Side-chain swaps in a minibinder against a replication initiation protein

The target, from a gammaproteobacterial replication initiation protein: MSNNAVQLALFEQRLPKKPYHTDEFATGLAIARAQNALKSRYIQANGPTHKYWLIFDVDSPDAALGWYDLGAPAPNIVATNRENGHAHLIYGLEVSIRTAPNGRSVPLRYAAAVENALREMLGADIGYAGLICKNPLHPHWQVSTWEQNLYDLD

The starting binder, 74 residues long: STEEIIQEILSAPAGKVGEKMQKLFDLAEKDPKKAKLALREVADRFPANYDNFTEEQQDAILVGMIMFELKYFQ

Backbone model:
Amino acid sequence: MSNNAVQLALFEQRLPKKPYHTDEFATGLAIARAQNALKSRYIQANGPTHKYWLIFDVDSPDAALGWYDLGAPAPNIVATNRENGHAHLIYGLEVSIRTAPNGRSVPLRYAAAVENALREMLGADIGYAGLICKNPLHPHWQVSTWEQNLYDLD
Amino acid sequence: STEEIIQEILSAPAGKVGEKMQKLFDLAEKDPKKAKLALREVADRFPANYDNFTEEQQDAILVGMIMFELKYFQ
């Protein structure tokens, strides 16, 4: 990995204290401290009270690079399935969105509108909420990093 | 209706959340797109209702949604 790994360091730093994680559906979910959770193929990127990452599920063989041809903003991190090219595109927010307790409706609706617009632009799965994602620090995935700066929704 | 399933998940006691989530898994076998949209709606409403849940409800709903995503969003 190169100096572009700043995005991966930020992903690790922002993990919940005890993220949900698993290697596959059949084994169910586990909770452990982030250091141990990072050993799994799938990990919870956002805790229940704050959203740090917008995550999109692109089910296309060219998902890792298709965002460029679509004119979308560059993701900070892309975690790609080597077998089928499907990817999770991960966009980091400079300022996290407090979702609970007492998340404010206006900031939440604005963030949801931006997320929906980006999802549509990417051709990403409309049902995916990004509650668990491909772990970009796990060697199972083909990982690439692009935009080094976190995004400001302002 | 999917709205009924959504409301049942978001209002279920913690011990019943899995039962209500199973309705969404069953729907996904018949109409995956409708079930995925319903999941997104649960996920979108979950933060707004967070303060109204017990900690046990919060955990159960979150686990249910995550398991759905693991199965249907690869």

The site was mostly loops. Binder helix 4 lay across a hydrophobic patch formed by target Tyr20, Phe25, Leu29, Leu131 and Ile132, while helix 3 ran past the target's Asp125–Gly127 stretch toward its Thr99–Pro101 loop. All structures and effects on binding were computed, and none was measured.

1. The first mutant combined D26E in binder helix 2 with K34E in helix 3, where neither original residue had a steady contact with the target. The pair was predicted to be neutral. Both glutamates also stayed clear of the interface, which probably explains why even a charge reversal made little difference.

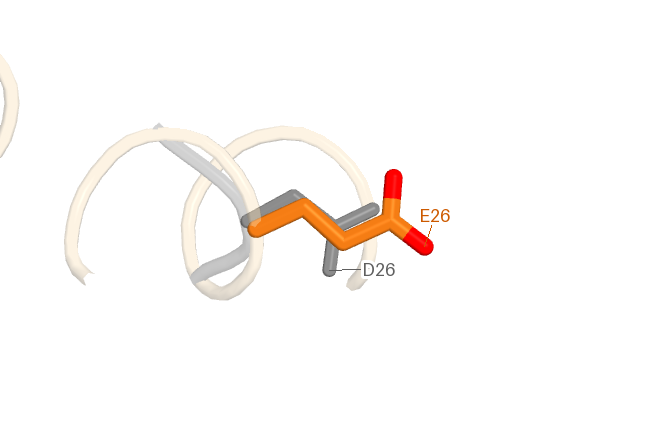
The D26E swap, old side chain gray and new orange; target residues, blue in other close-ups, are too distant to be drawn. These views use one predicted model apiece and draw its polar contacts as dashes; a bond that most other predictions lack is treated as absent in the text.

2. K71I replaced a helix 4 lysine that rested against target Phe25. The swap was computed to be unfavorable. Isoleucine still met that ring, but binder Met67 lost its contact with target Gly28. A rigid, branched side chain may have fitted this edge less well than a flexible one.

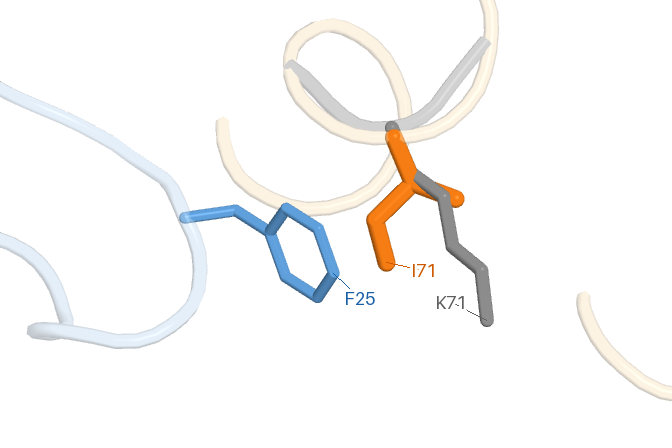
K71I beside target Phe25.

3. Y50F and E69R came together. Binder Tyr50 had touched target Pro48, Thr49 and Ala100, while Glu69, on helix 4, had hydrogen-bonded to the target backbone from Ala129 through Ile132. This mutant was predicted to be strongly deleterious, and it could not be placed reliably on the target. Arginine cannot accept hydrogen bonds from backbone amides as a carboxylate does, making E69R the likelier cause, although it was not tested alone.

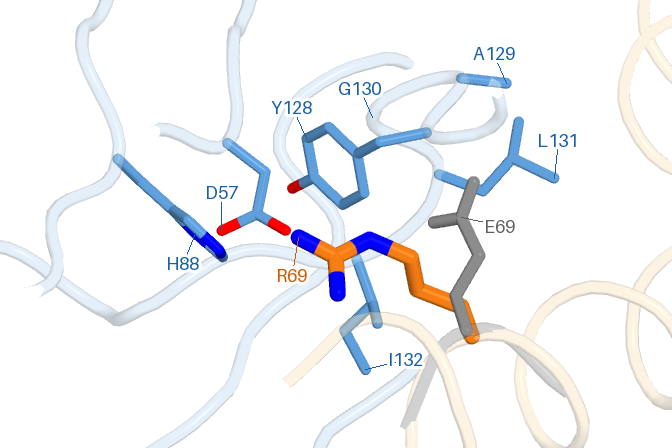
E69R laid onto the parent's pose, with target Asp57, His88 and Tyr128–Ile132.

4. Arg40 on binder helix 3 touched target Gly127 and sat near the like charge of target Arg119. Its replacement, R40W, was predicted to be neutral. The indole spread over target Arg119 and Gly127–Ala129, so the added packing and relief of repulsion may merely have balanced the loss of arginine's polar character.

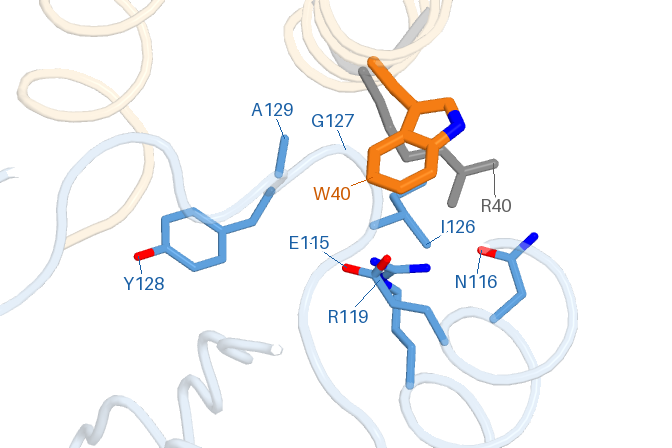
R40W with target Glu115, Arg119 and Ile126–Ala129.

5. E69N shortened and neutralized the binder side chain that bonded to the target's Ala129–Ile132 backbone. The effect was computed to be strongly unfavorable. Asparagine still touched target Tyr128 but hydrogen-bonded only to Ala129. The loop apparently needed glutamate's reach, its charge or both, as would be expected of backbone amides cradling an anion.

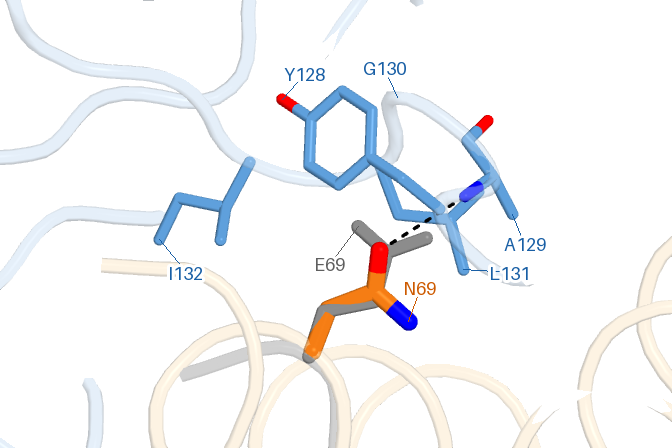
E69N against the target's Tyr128–Ile132 loop.

6. L39F enlarged a helix 3 residue that grazed target Gly127, and Q74W replaced the binder's terminal glutamine, which hydrogen-bonded to target Tyr42. Together they were predicted to be neutral. Phe39 remained marginal, while Trp74 leaned on target Tyr42 and bonded through its backbone to target His86, perhaps an even trade.

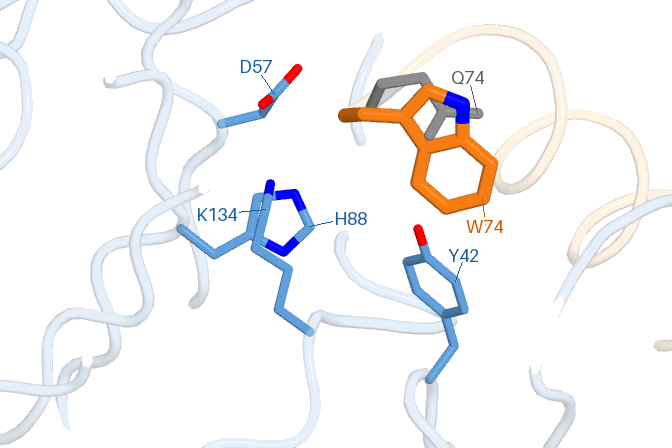
Q74W among target Tyr42, Asp57, His88 and Lys134.

7. L37I and D51Y both altered helix 3, where Leu37 had contacted target Ile126 and Asp51 had contacted target Pro101. This mutant was predicted to be beneficial and became the parent sequence. Ile37 only brushed Ile126, whereas Tyr51 covered target Ala100 as well as Pro101. An aromatic ring plausibly suited that small nonpolar surface better than a carboxylate, though this mutant alone could not separate the swaps.

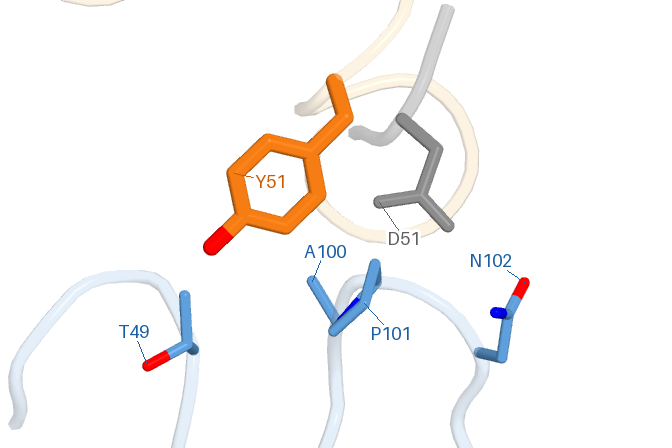
D51Y with target Thr49 and Ala100–Asn102.

8. I37L restored the binder's original leucine where isoleucine had been skimming target Ile126. The reversal was computed to be neutral, so Ile37 stayed. Fuller contact with Ile126 returned without benefit, which pointed to Tyr51 as the source of the preceding gain.

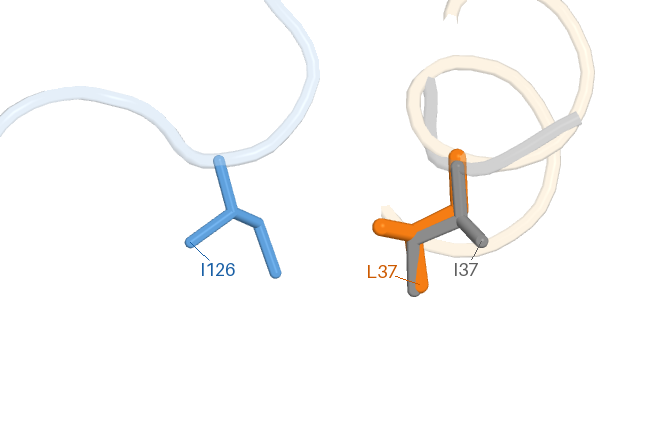
I37L next to target Ile126.

9. L70R was paired with F73Y. Binder Leu70 had nestled among target Thr22, Phe25, Leu29, Tyr42 and Ile132, and Phe73, in the binder's tail, had lain against target Asp125, Gly127 and Tyr128. The predicted effect was neutral. Arg70 gave up Leu29 and Ile132 and approached the like charge of target Arg41, but bonded to the backbone of target Asp23. Tyr73 bonded to Asp125 and the Tyr128 backbone. New polar contacts may have offset the lost packing.

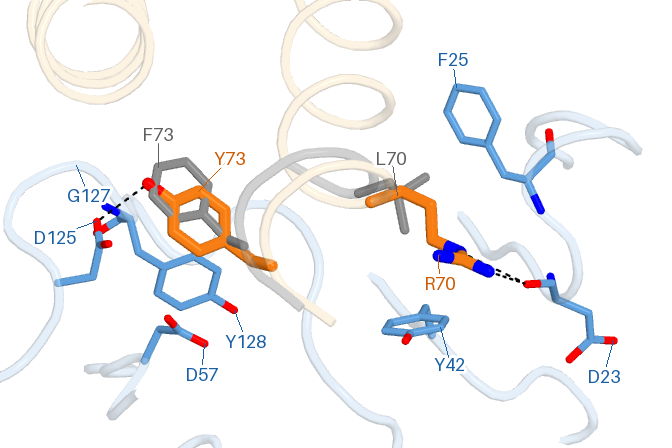
L70R and F73Y with target Asp23, Phe25, Tyr42, Asp57, Asp125 and Tyr128.

10. L39H put a polar ring in place of the binder leucine that grazed target Gly127. It was computed to be favorable, and His39 joined the parent sequence. The histidine made only glancing contact with target Gly127 and Leu131, and binder Tyr50 lost touch with target Ala100. These contacts did not explain the gain.

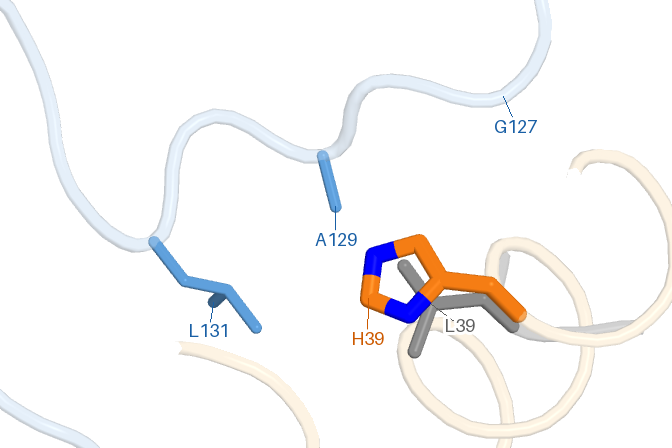
L39H near target Gly127, Ala129 and Leu131.

11. D59E lengthened a helix 4 acid at the fringe of target Tyr20. The swap was predicted to be neutral. Glutamate kept the same charge and the same faint contact, so there was probably little to distinguish them.

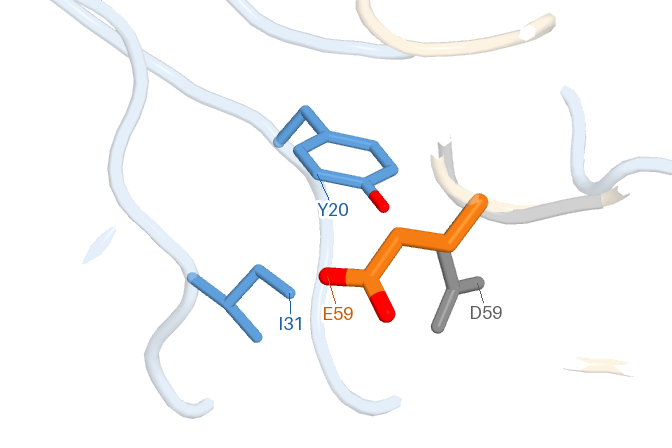
D59E with target Tyr20 and Ile31.

12. Y50S removed the binder ring lying against target Pro48, Thr49 and Pro101, while Q74M removed the amide bonded to target Tyr42. The combination was computed to be neutral. Ser50 made no lasting contact, and binder Pro47 left target Thr99, but Met74 settled among target Tyr42, His88, Ile132 and Cys133, its backbone bonding to Lys134. Gains at the tail may have balanced losses on helix 3, or neither mattered much.

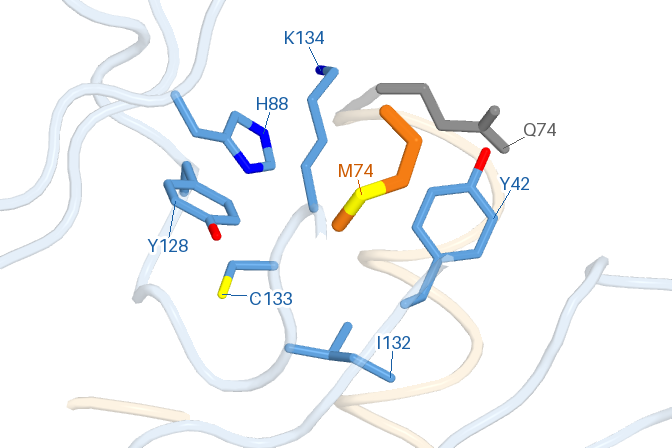
Q74M among target Tyr42, His88, Tyr128 and Ile132–Lys134.

13. H39T and Y51L replaced the binder histidine skirting target Gly127 and Leu131 and the tyrosine covering target Ala100 and Pro101. This mutant was predicted to be deleterious. Thr39 had no stable partner, Leu51 reached only Pro101, and binder Pro47 and Tyr50 lost target Thr99 and Pro48, respectively. Helix 3 seemed less well seated, though either swap could have been responsible.

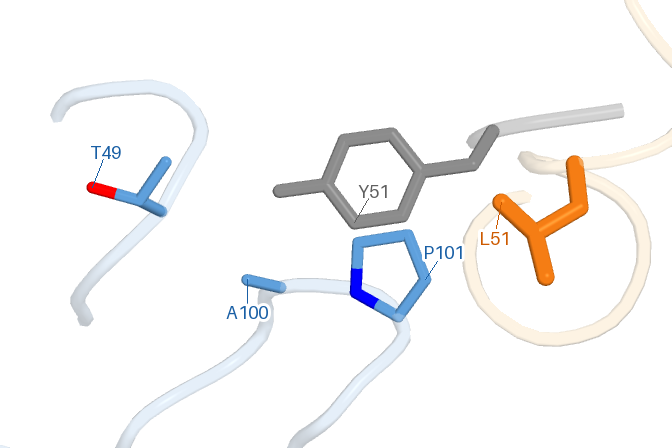
Y51L with target Thr49, Ala100 and Pro101.

14. M67H and E69R both fell on helix 4, where Met67 had touched target Phe25, Gly28 and Leu29 and Glu69 had held the target's Ala129–Ile132 backbone. The pair was computed to be highly unfavorable, and no dependable binding geometry emerged. Histidine may have contributed, but the resemblance to mutant 3 implicated the arginine.

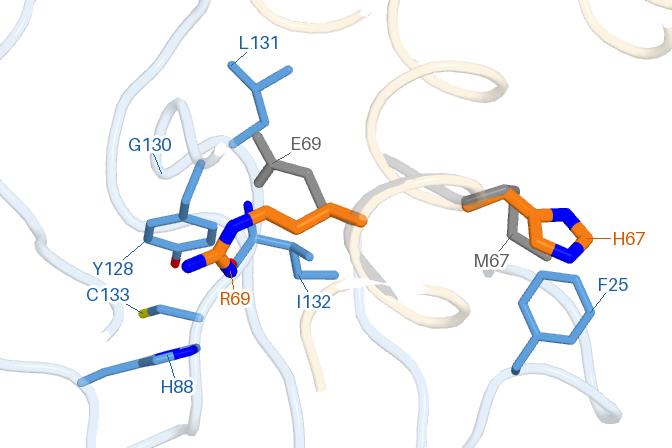
E69R and M67H laid onto the parent's pose, with target Phe25, His88, Tyr128 and Gly130–Cys133.

15. A48G removed a helix 3 methyl group that scarcely reached target Pro101. The prediction was neutral. Glycine remained just as peripheral, suggesting that the methyl had added little.

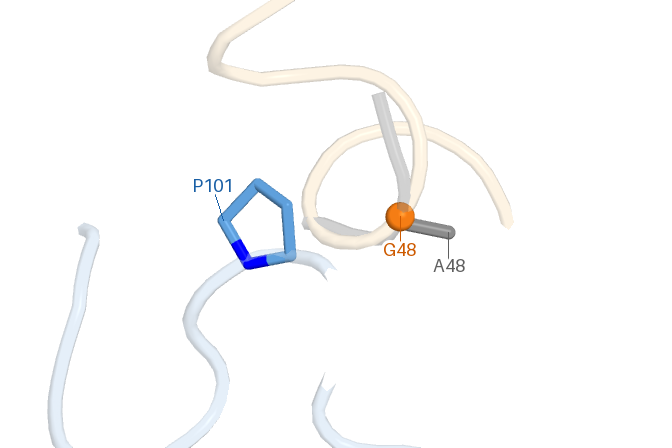
A48G beside target Pro101.

16. F73Y, now alone, added a hydroxyl to the binder ring set among target Asp57, Asp125, Gly127 and Tyr128. It was predicted to be deleterious. Tyrosine kept those neighbors and hydrogen-bonded to Asp125, but binder Gln74 lost its bond to target Tyr42. The new bond may not have repaid that loss and the cost of desolvating the hydroxyl. In neutral mutant 9, the same swap had different company, Arg70 and Leu39, and somewhat different contacts.

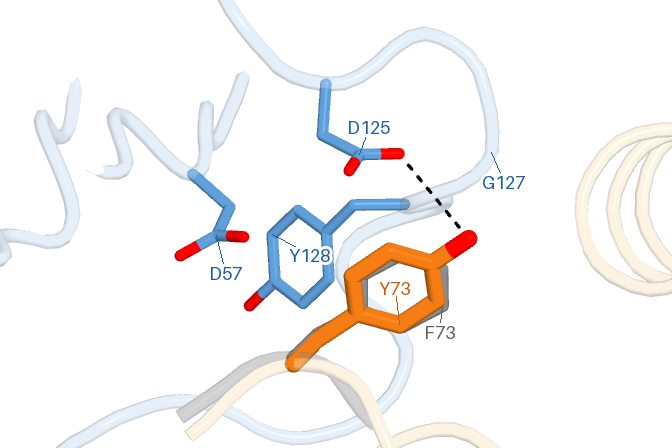
F73Y with target Asp57, Asp125, Gly127 and Tyr128.

17. A43R put a long, charged side chain on helix 3, where alanine had lightly touched target Ala129 and Leu131. The swap was computed to be strongly unfavorable. Arginine pressed against both, but binder Arg40 lost a salt bridge to target Glu115, and binder Pro47 and Tyr50 parted from target Thr99 and Pro48. Its bulk probably wedged the helix away.

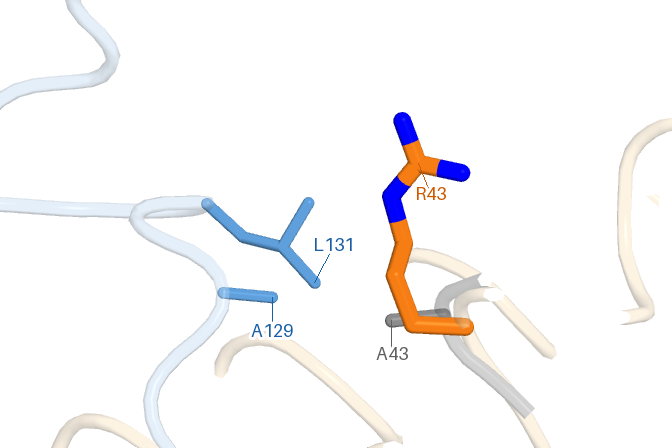
A43R facing target Ala129 and Leu131.

18. M67Q made the binder residue on target Phe25, Gly28 and Leu29 polar, and E69G removed the side chain bonded to the target's Ala129–Ile132 loop. Their predicted effect was severely deleterious. Gln67 only skimmed Phe25, and Gly69 made no persistent contact. Losing the carboxylate probably mattered, as in mutant 5, but poorer hydrophobic packing and a helix-weakening glycine could also have contributed.

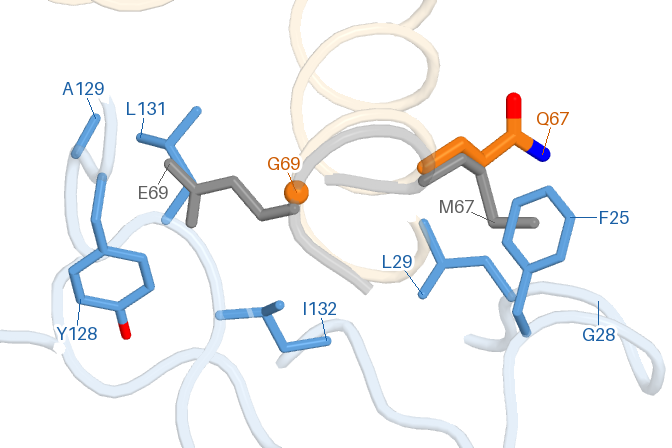
E69G and M67Q with target Phe25, Leu29, Tyr128, Leu131 and Ile132.

19. M65R and L70V changed helix 4, where Met65 rested on target Leu131 and Leu70 sat among target Thr22, Phe25, Leu29, Tyr42 and Ile132. The mutant was computed to be unfavorable. Arg65 retained Leu131, while Val70 picked up target Glu24 but lost Leu29 and Tyr42. Binder Arg40 also lost its salt bridge. Charge beside a hydrophobic residue, an underfilled patch or both could have been the cause.

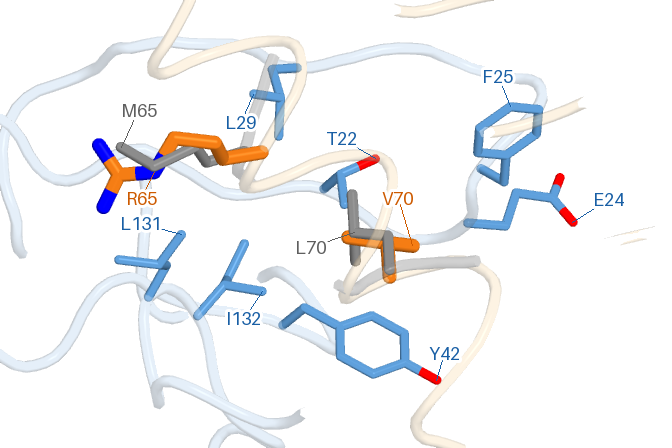
L70V and M65R with target Thr22, Glu24, Phe25, Leu29, Tyr42 and Leu131.

The best design carried L37I, L39H and D51Y and was predicted to bind better than the start, with a confidently modelled interface: STEEIIQEILSAPAGKVGEKMQKLFDLAEKDPKKAKIAHREVADRFPANYYNFTEEQQDAILVGMIMFELKYFQ

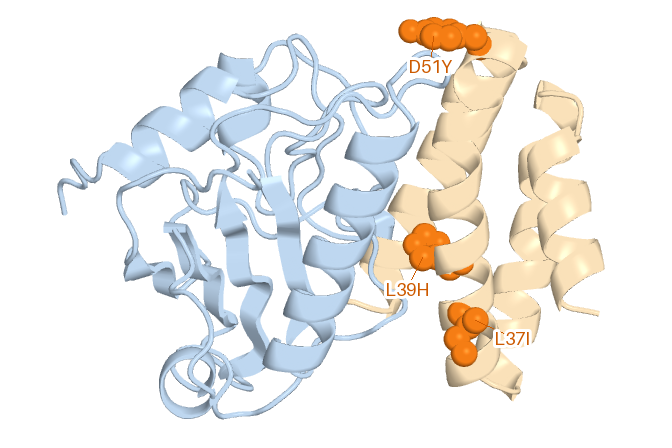
The final complex, target pale blue and binder pale orange, with the L37I, L39H and D51Y side chains as orange spheres.

Above all, the predictions favored glutamate at binder position 69, hydrogen-bonded to the target's Ala129–Ile132 backbone; every mutant lacking it fared much worse. Around it, binder Leu62, Val63, Met65, Ile66, Met67 and Leu70 formed a nonpolar face for the target's hydrophobic patch, although none was swapped alone. Lysine was preferred to isoleucine at 71, and phenylalanine to tyrosine at 73 when that was the only change.

On helix 3, the predictions favored a small residue at 43, tyrosine at 51 against target Ala100 and Pro101, and, for unclear reasons, histidine at 39. Binder positions 37, 40, 48 and 59 tolerated the swaps tried, as did 50 and 74 in some paired mutants. The clearest things to avoid were losing the carboxylate at 69 and crowding position 43, where a bulky side chain gained contact locally while contacts elsewhere on the helix fell away.